# A nanobody against the chaperone NapD

Target, the chaperone NapD from Gammaproteobacteria: MTDEIHIASLLVQVAPESLEDLSQWAGAHPEAEVRGTDPAGKLVLITESEGRQPILDLMDACRDRPGVFTVNLIYHEILNAQEADQPEEIQP

Starting nanobody, numbered sequentially along the chain: EVQLLESGGGEVQPGGSLRLSCAASGFTGFFYIQSWYRQAPGKQREWVSTITRLGNTIYAESVKGRFTISRDNAKNTLYLQMSSLRAEDTAVYYCATLLISASVEAVDPTEYWGQGTLVTVKP

In silico complex, binder last:
């Protein structure tokens, strides 16, 4: 449980007039941070959690916000102290 | 251009302490994770510790309880406080940072590495 950290990026497509309110709402979540926005109605969030469920809950909450068209998971990394967060024998 | 510069290495007696620093400059994106690695002579590089963007920390078992990773966001500097040092901690220590562009179009992060700082724990 605590030996896995899930890092994810979410792409939210939203009506442009709702973007600022969505950005402020998303940034108020302690498990998330707004990575960037595009005035045409795109918002990218970074999330961190001890498992998958908080990511799914945030995606569902985003989908319920006014003006949101889609919410997609575009990056997901799992950090585990025992293995896989290290590159496989990657050398410079 | 992104640059990572380690400092703080040196020679120390067993049981001693050192604090390593990794100053970052030249970036305009977000980091996902920042890490310390080390490489002893003739060995493969091994992971030491990671701190995430939101401040979560993870340690290799061999250093847990002796090393503390931290950062100062105002100075863009990553730290590794090492204590209770042992001969097997002798290595070149590297910082690494996983960055992604601020652009909403970027999908893959890029990994950057510093040049390393030598820590020698005398026998």
């Amino acid at each position: 449980m605590t030996d896995e950290i899930h890092i994810a990026s979410l792409l939210v497509q939203v009506a442009p007039e709702s973007l600022e309110d969505l950005s402020q709402w998303a940034g108020a979540h302690p498990e998330a941070e707004v990575r960037g926005t595009d005035p045409a109605g795109k918002l990218v969030l970074i999330t961190e959690s001890e498992g998958r469920q908080p990511i799914l809950d945030l995606m569902d909450a985003c989908r319920d916000r006014p003006g949101v068209f889609t919410v997609n998971l575009i990056y997901h990394e799992i950090l585990n102290a025992q293995e896989a967060d290290q590159p496989e024998e990657i050398q410079p | 251009e992104v640059q990572l510069l380690e400092s703080g290495g040196g020679e120390v007696q067993p049981g001693g302490s050192l604090r390593l620093s990794c100053a970052a400059s030249g970036f305009t994106g977000f980091f996902y994770i920042q890490s310390w690695y080390r490489q002893a002579p003739g060995k493969q590089r091994e992971w030491v510790s990671t701190i995430t963007r939101l401040g979560n920390t993870i340690y290799a078992e061999s250093v847990k309880g002796r090393f503390t990773i931290s950062r100062d966001n105002a100075k863009n500097t990553l730290y590794l406080q090492m204590s209770s040092l042992r001969a097997e901690d002798t290595a070149v220590y590297y910082c690494a940072t996983l960055l992604i562009s601020a652009s909403v179009e970027a999908v893959d992060p890029t990994e950057y590495w510093g040049q390393g700082t030598l820590v020698t724990v005398k026998p």

All structures, and all verdicts on whether binding rose, fell or held, were computed rather than measured.

## CDR2 and CDR3

Swapping in I58->Y in CDR2 and A106->D in CDR3 gave a weaker predicted binder than the starting design. Binder I58 had rested against target A81, while binder A106 only grazed target R35. The mutant could not be placed reliably on NapD, so neither substitution could be singled out. The starting design remained the incumbent, the best design so far and the parent of the next mutant.

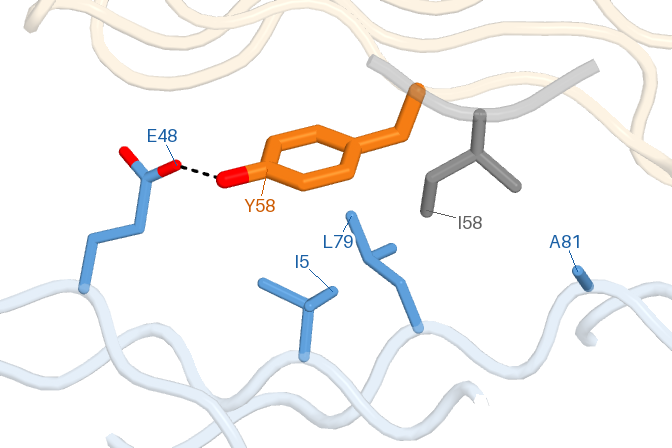
I58->Y, with the old side chain in gray, the new one in orange, and target I5, E48, L79 and A81 in blue. Here and below, any dashes link polar atoms that lie close in one sampled model; a bond that most other predictions lack is treated as absent in the text.

Bearing L54->M in CDR2, the binder was predicted to hold the target with about unchanged strength. Like leucine, methionine lay against target E31 and E48 and kept the backbone hydrogen bond to E48. Contacts gained and lost elsewhere apparently balanced out, and leucine stayed.

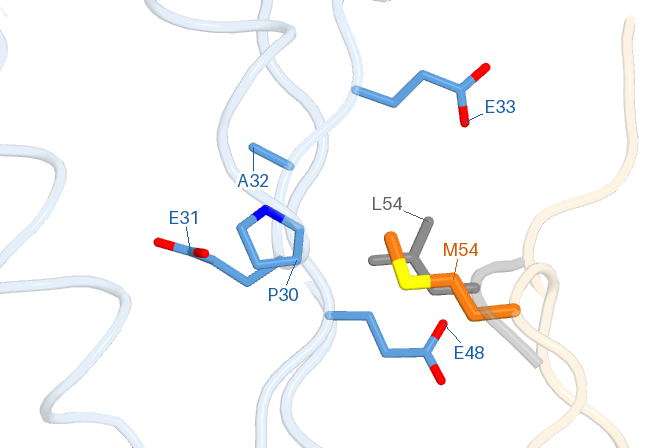
L54->M beside target P30, E31, A32, E33 and E48.

## CDR1 and the target's strands

Placed in the incumbent, F31->Y seemed favorable to predicted binding. The phenylalanine had made no steady contact, whereas tyrosine settled against target I7, R35, I46 and E48 and hydrogen-bonded to E48. The pose shifted: binder G29 gained a backbone hydrogen bond to target R35, while binder F30 and Y32 gave up packing contacts. The added hydroxyl probably anchored the ring where it could cover the two target isoleucines. This mutant became the incumbent.

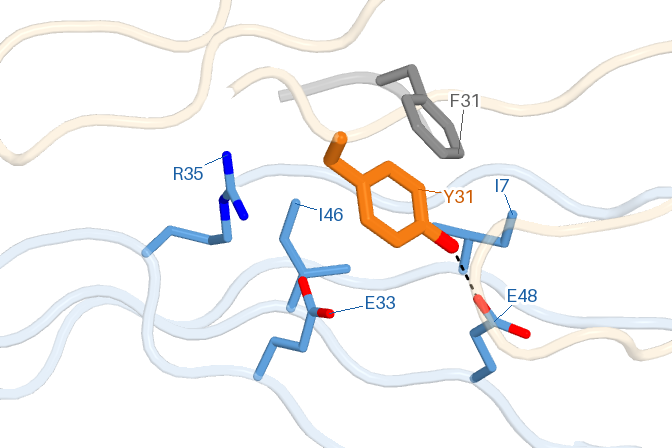
F31->Y among target I7, E33, R35, I46 and E48.

The I33->V mutant's computed affinity was about the same as the incumbent's. Binder I33 had touched target I7 and L79, and valine, one carbon smaller, reached only L79. The contact with I7 from this position appeared to be worth little. The substitution was not kept.

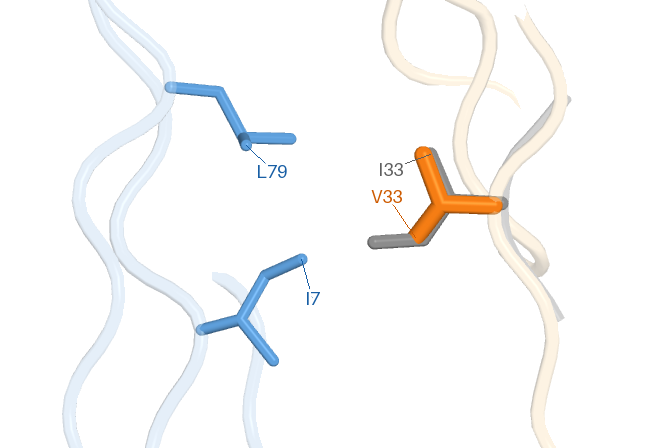
I33->V next to target I7 and L79.

Modelled binding strength for Y31->A was lower than for the incumbent. With neither ring nor hydroxyl, alanine lost all of the tyrosine's contacts. The pose shifted again, and binder F30 and Y32 recovered some of their earlier contacts, apparently too little to compensate. Y31 stayed.

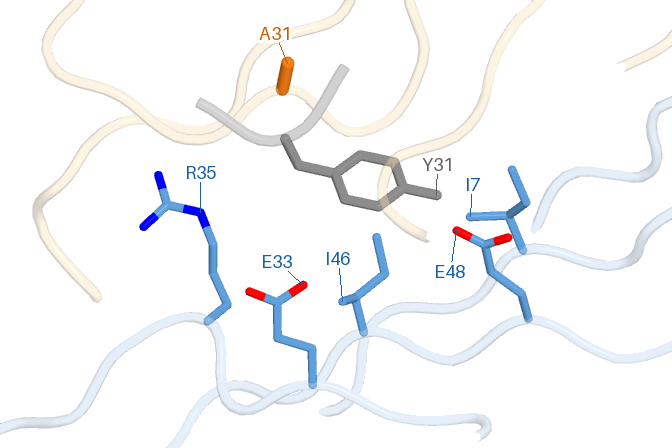
Y31->A among target I7, E33, R35, I46 and E48.

## CDR2 around target E33 and E48, and CDR3 near Y75

With R53->K in CDR2, the binder's expected affinity rose. Arginine had formed a salt bridge with target E33 while sitting close to the like charge of target R35. Lysine did both as well, but also packed against E33, and neighboring binder L54 picked up target A32. The slimmer cation may simply have fitted this mixed-charge spot better. K53 was carried forward.

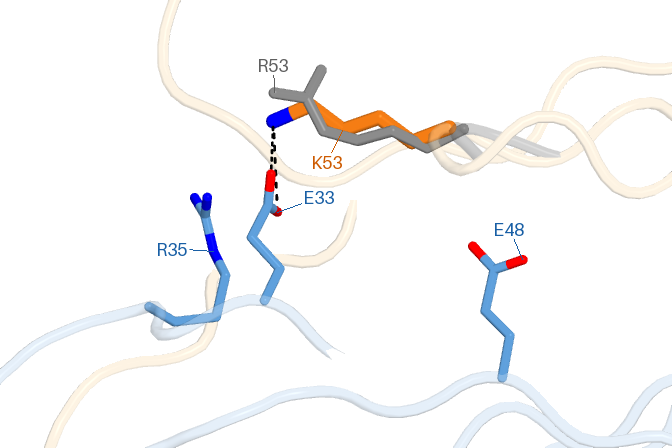
R53->K with target E33, R35 and E48.

Swapping in T57->I left predicted binding much like the incumbent's. Threonine had only brushed target I5, and isoleucine only brushed target T2 and I5. The position seemed too peripheral for extra hydrophobic surface to pay, and threonine was retained.

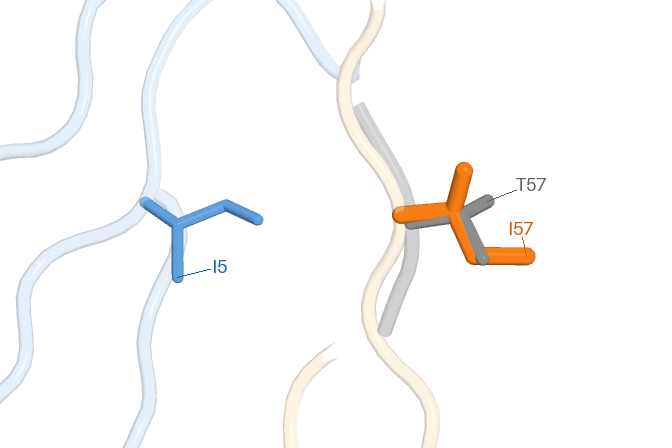
T57->I near target I5.

Bearing N56->L in CDR2 and L98->E in CDR3, the binder was predicted to bind more strongly. Position 56 traded a hydrogen bond to target E48 for packing against target I5, E48 and S49. Position 98 went from grazing target Y75 to hydrogen-bonding with it, although the new carboxylate lay near the like charge of target E77. Binder K53 also gained a backbone hydrogen bond to target E48. Either the buried leucine surface or the new polar contacts could have supplied the gain, and both substitutions entered the incumbent.

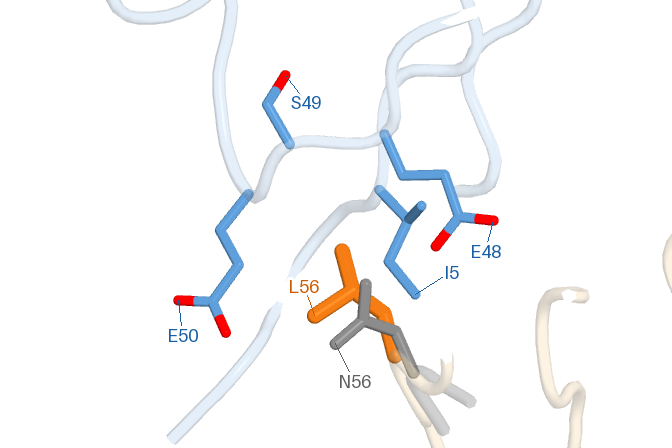
N56->L beside target I5, E48, S49 and E50.

In the new incumbent, T52->K seemed strongly unfavorable to computed binding. The small threonine had fitted against target I5 and E48 and hydrogen-bonded to E48. No dependable pose emerged for the mutant. Lysine might look like a natural partner for a glutamate, but there was probably no room for so long a side chain. T52 stayed.

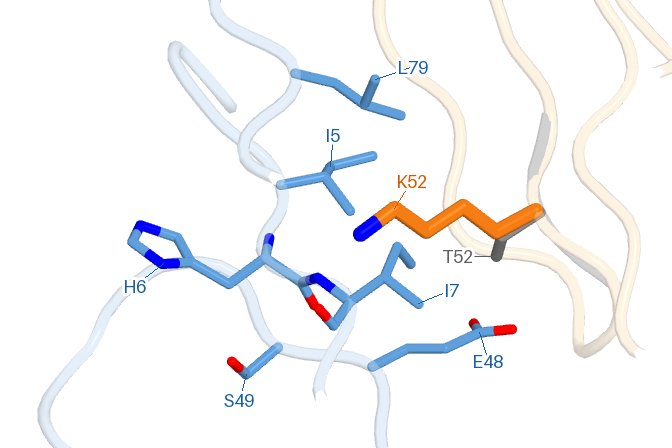
T52->K laid onto the earlier design's pose, with target I5, H6, I7, E48, S49 and L79.

## CDR3 along the target's strands, with CDR1 and CDR2

The predicted affinity of the mutant combining L54->M with V104->I in CDR3 was lower than the incumbent's. Methionine kept leucine's contacts and added target E33. Isoleucine kept target T37, K42 and V44 but lost D38, and binder A102 came away from target I46. Since L54->M had been neutral in the starting design, a less snug CDR3 was a possible cause, but the pair did not establish it. Neither was kept.

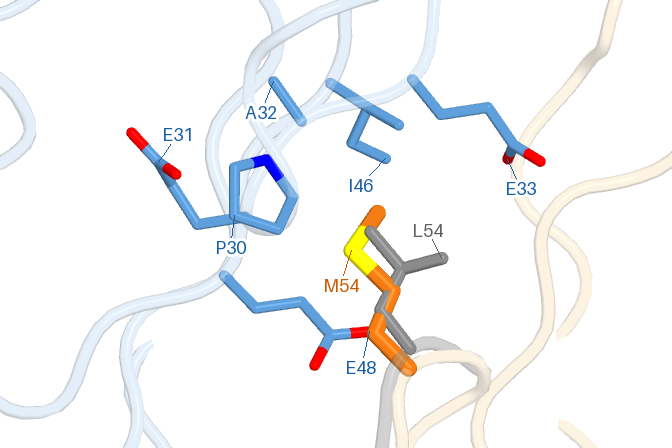
L54->M with target P30, E31, A32, E33, I46 and E48.

Modelled binding strength for G29->W in CDR1 together with V107->L in CDR3 was far lower than for the incumbent. Tryptophan preserved the backbone hydrogen bond to target R35 but added no contact for its bulk. Valine had touched target I74 and Y75, and leucine held only I74. Binder A102 and V104 lost packing too, suggesting that CDR3 had been partly unseated. The blame could not be divided, and both substitutions were dropped.

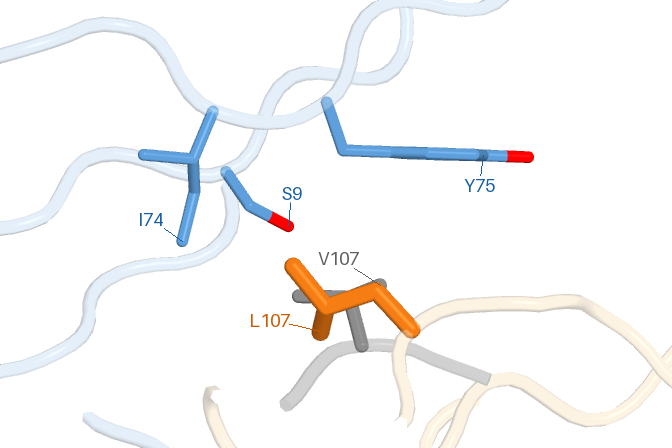
V107->L near target S9, I74 and Y75.

When the binder carried V104->I alone, its expected affinity held about steady. Isoleucine still lay against target T37, D38 and K42, exchanging V44 for L43. The site seemed to accept an extra carbon without rewarding it, so the earlier loss alongside L54->M may have depended on the combination. Valine stayed.

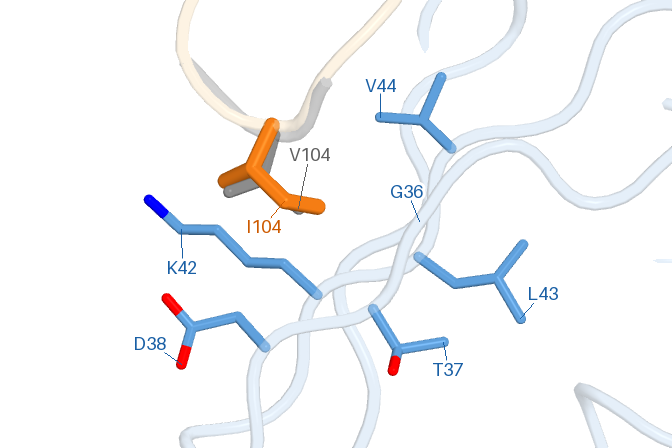
V104->I among target G36, T37, D38, K42, L43 and V44.

## The length of CDR2 and its neighboring loops

Swapping in L56->I produced a weaker predicted binder. Isoleucine kept target I5 and E48 but no longer reached S49. Nearby, binder T52 lost target I5, and binder I58 lost target D3 and E4. Branching closer to the backbone probably altered how CDR2 lay along the target's N-terminal stretch. The incumbent kept leucine.

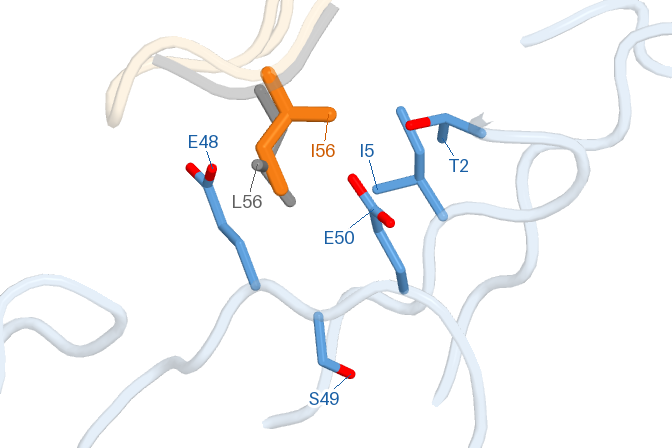
L56->I beside target T2, I5, E48, S49 and E50.

Bearing K53->E and V104->I, the binder was computed to bind far less strongly. Glutamate reversed the lysine's charge pairings, forming a salt bridge with target R35 and facing the like charge of target E33. Binder Y31 also lost its packing against target R35, while isoleucine kept all of valine's contacts and added target G36. As V104->I alone had been neutral, the charge reversal was the likely cause. Neither substitution was carried forward.

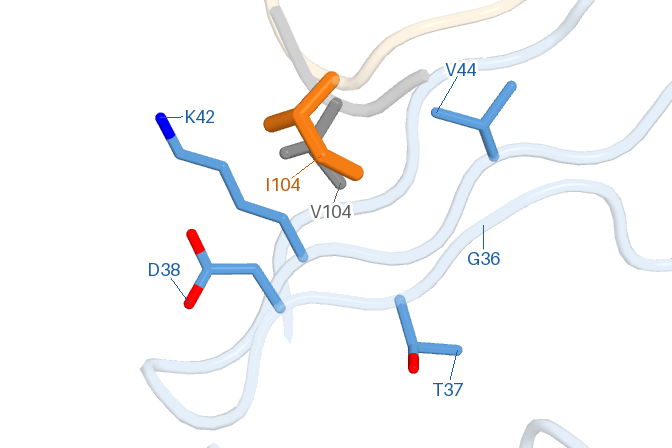
V104->I with target G36, T37, D38, K42 and V44.

Placed together in the incumbent, L54->M and I58->L seemed inconsequential for predicted binding. Methionine again added target E33. Binder I58 had spanned target T2 through I5 as well as N80 and A81, whereas leucine touched D3, L79 and N80. The contacts did not clearly explain why this narrower footprint was tolerated. The incumbent stood.

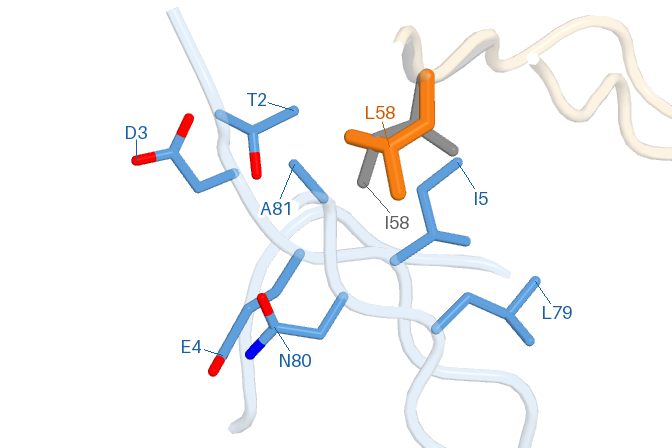
I58->L among target T2, D3, E4, I5, L79, N80 and A81.

The modelled affinity of the mutant with I33->T in CDR1 and L56->Y was far below the incumbent's. Threonine scarcely reached target I7, on which isoleucine had rested. Tyrosine kept target I5 and E48 but touched E50 in place of S49. Binder T52 lost target I5, and binder E98 lost its hydrogen bond to target Y75. Polarity at 33, bulk at 56 or both may have been responsible, and both substitutions were discarded.

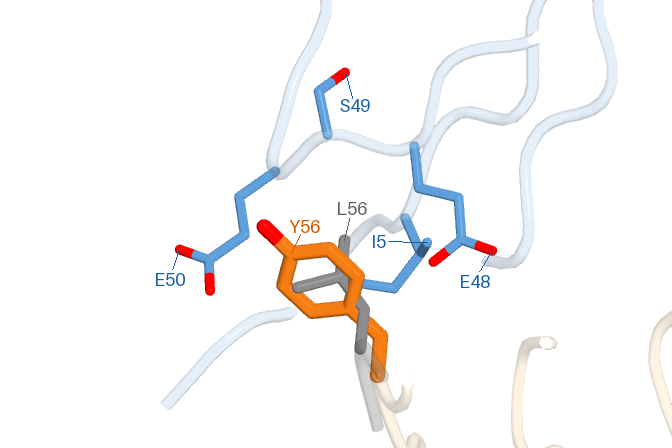
L56->Y beside target I5, E48, S49 and E50.

## CDR3 at target Y75 and CDR1 at target E48

With E98->H, the binder's expected affinity fell. Histidine removed the like-charge pairing with target E77, but it lost the hydrogen bond to target Y75 and found no lasting contact of its own. Binder A102 also left target R35 and I46, and binder P109 left target Y75. The glutamate's hydrogen bond may have helped seat CDR3, outweighing any repulsion. E98 stayed.

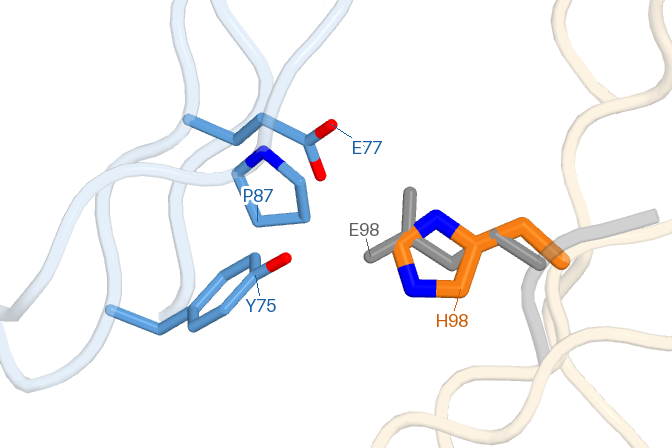
E98->H near target Y75, E77 and P87.

Swapping in Y31->I left the binder weaker in the prediction. Isoleucine reproduced neither the tyrosine's packing nor its hydrogen bond to target E48. The pose shifted, and binder G29 lost its backbone hydrogen bond to target R35. Phenylalanine, alanine and isoleucine had now all failed to engage from this position, suggesting that hydrophobicity was not enough without a hydroxyl held out on a ring. Y31 was retained.

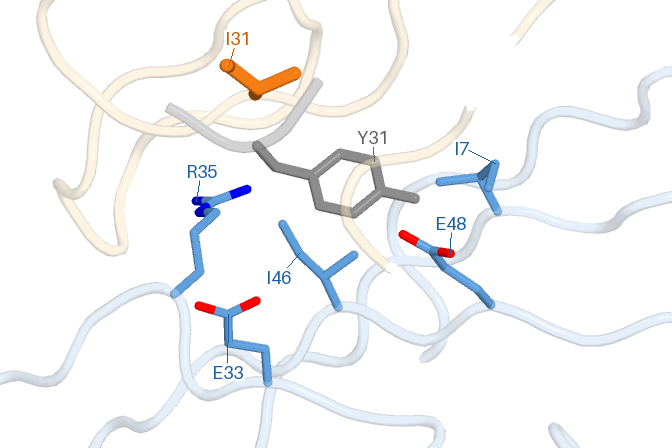
Y31->I among target I7, E33, R35, I46 and E48.

## The whole interface

The best design carried F31->Y, R53->K, N56->L and L98->E. It was predicted to bind far better than the starting nanobody, and its interface was modelled with confidence.

Final sequence: EVQLLESGGGEVQPGGSLRLSCAASGFTGFYYIQSWYRQAPGKQREWVSTITKLGLTIYAESVKGRFTISRDNAKNTLYLQMSSLRAEDTAVYYCATELISASVEAVDPTEYWGQGTLVTVKP

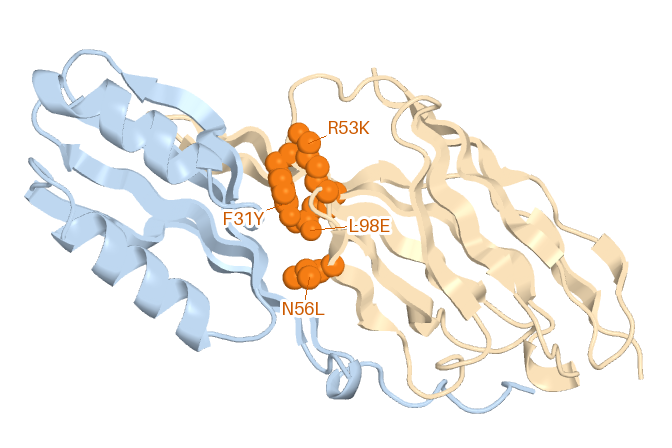
The whole final complex, with the target in pale blue, the binder in pale orange and the side chains that differ from the start as orange spheres.

The predictions favored a binder that surrounded target E48 and covered the nearby hydrophobic residues I5, I7 and I46. On the binder, this meant tyrosine at 31 and a small threonine at 52, each both packing and hydrogen-bonding. Position 53 did best with a positive charge facing target E33, lysine more so than arginine. Leucine was favored at 56, against target I5, E48 and S49, and glutamate at 98, as a hydrogen-bond partner for target Y75. Those two arrived together, so their shares of the gain remained unknown, although a single substitution at either lowered predicted binding.

Aliphatic side chains at binder positions 33, 54, 58, 104 and 107 supplied further packing. Conservative substitutions at the first four could be tolerated but brought no gain, and two that were separately neutral did harm together. The predictions argued against removing the tyrosine at 31, a long side chain such as lysine at 52, a negative charge at 53, isoleucine at 56 and histidine at 98. They also disfavored every mutant with a large aromatic at 29, 56 or 58, though each of those carried a second substitution that may have contributed to the loss.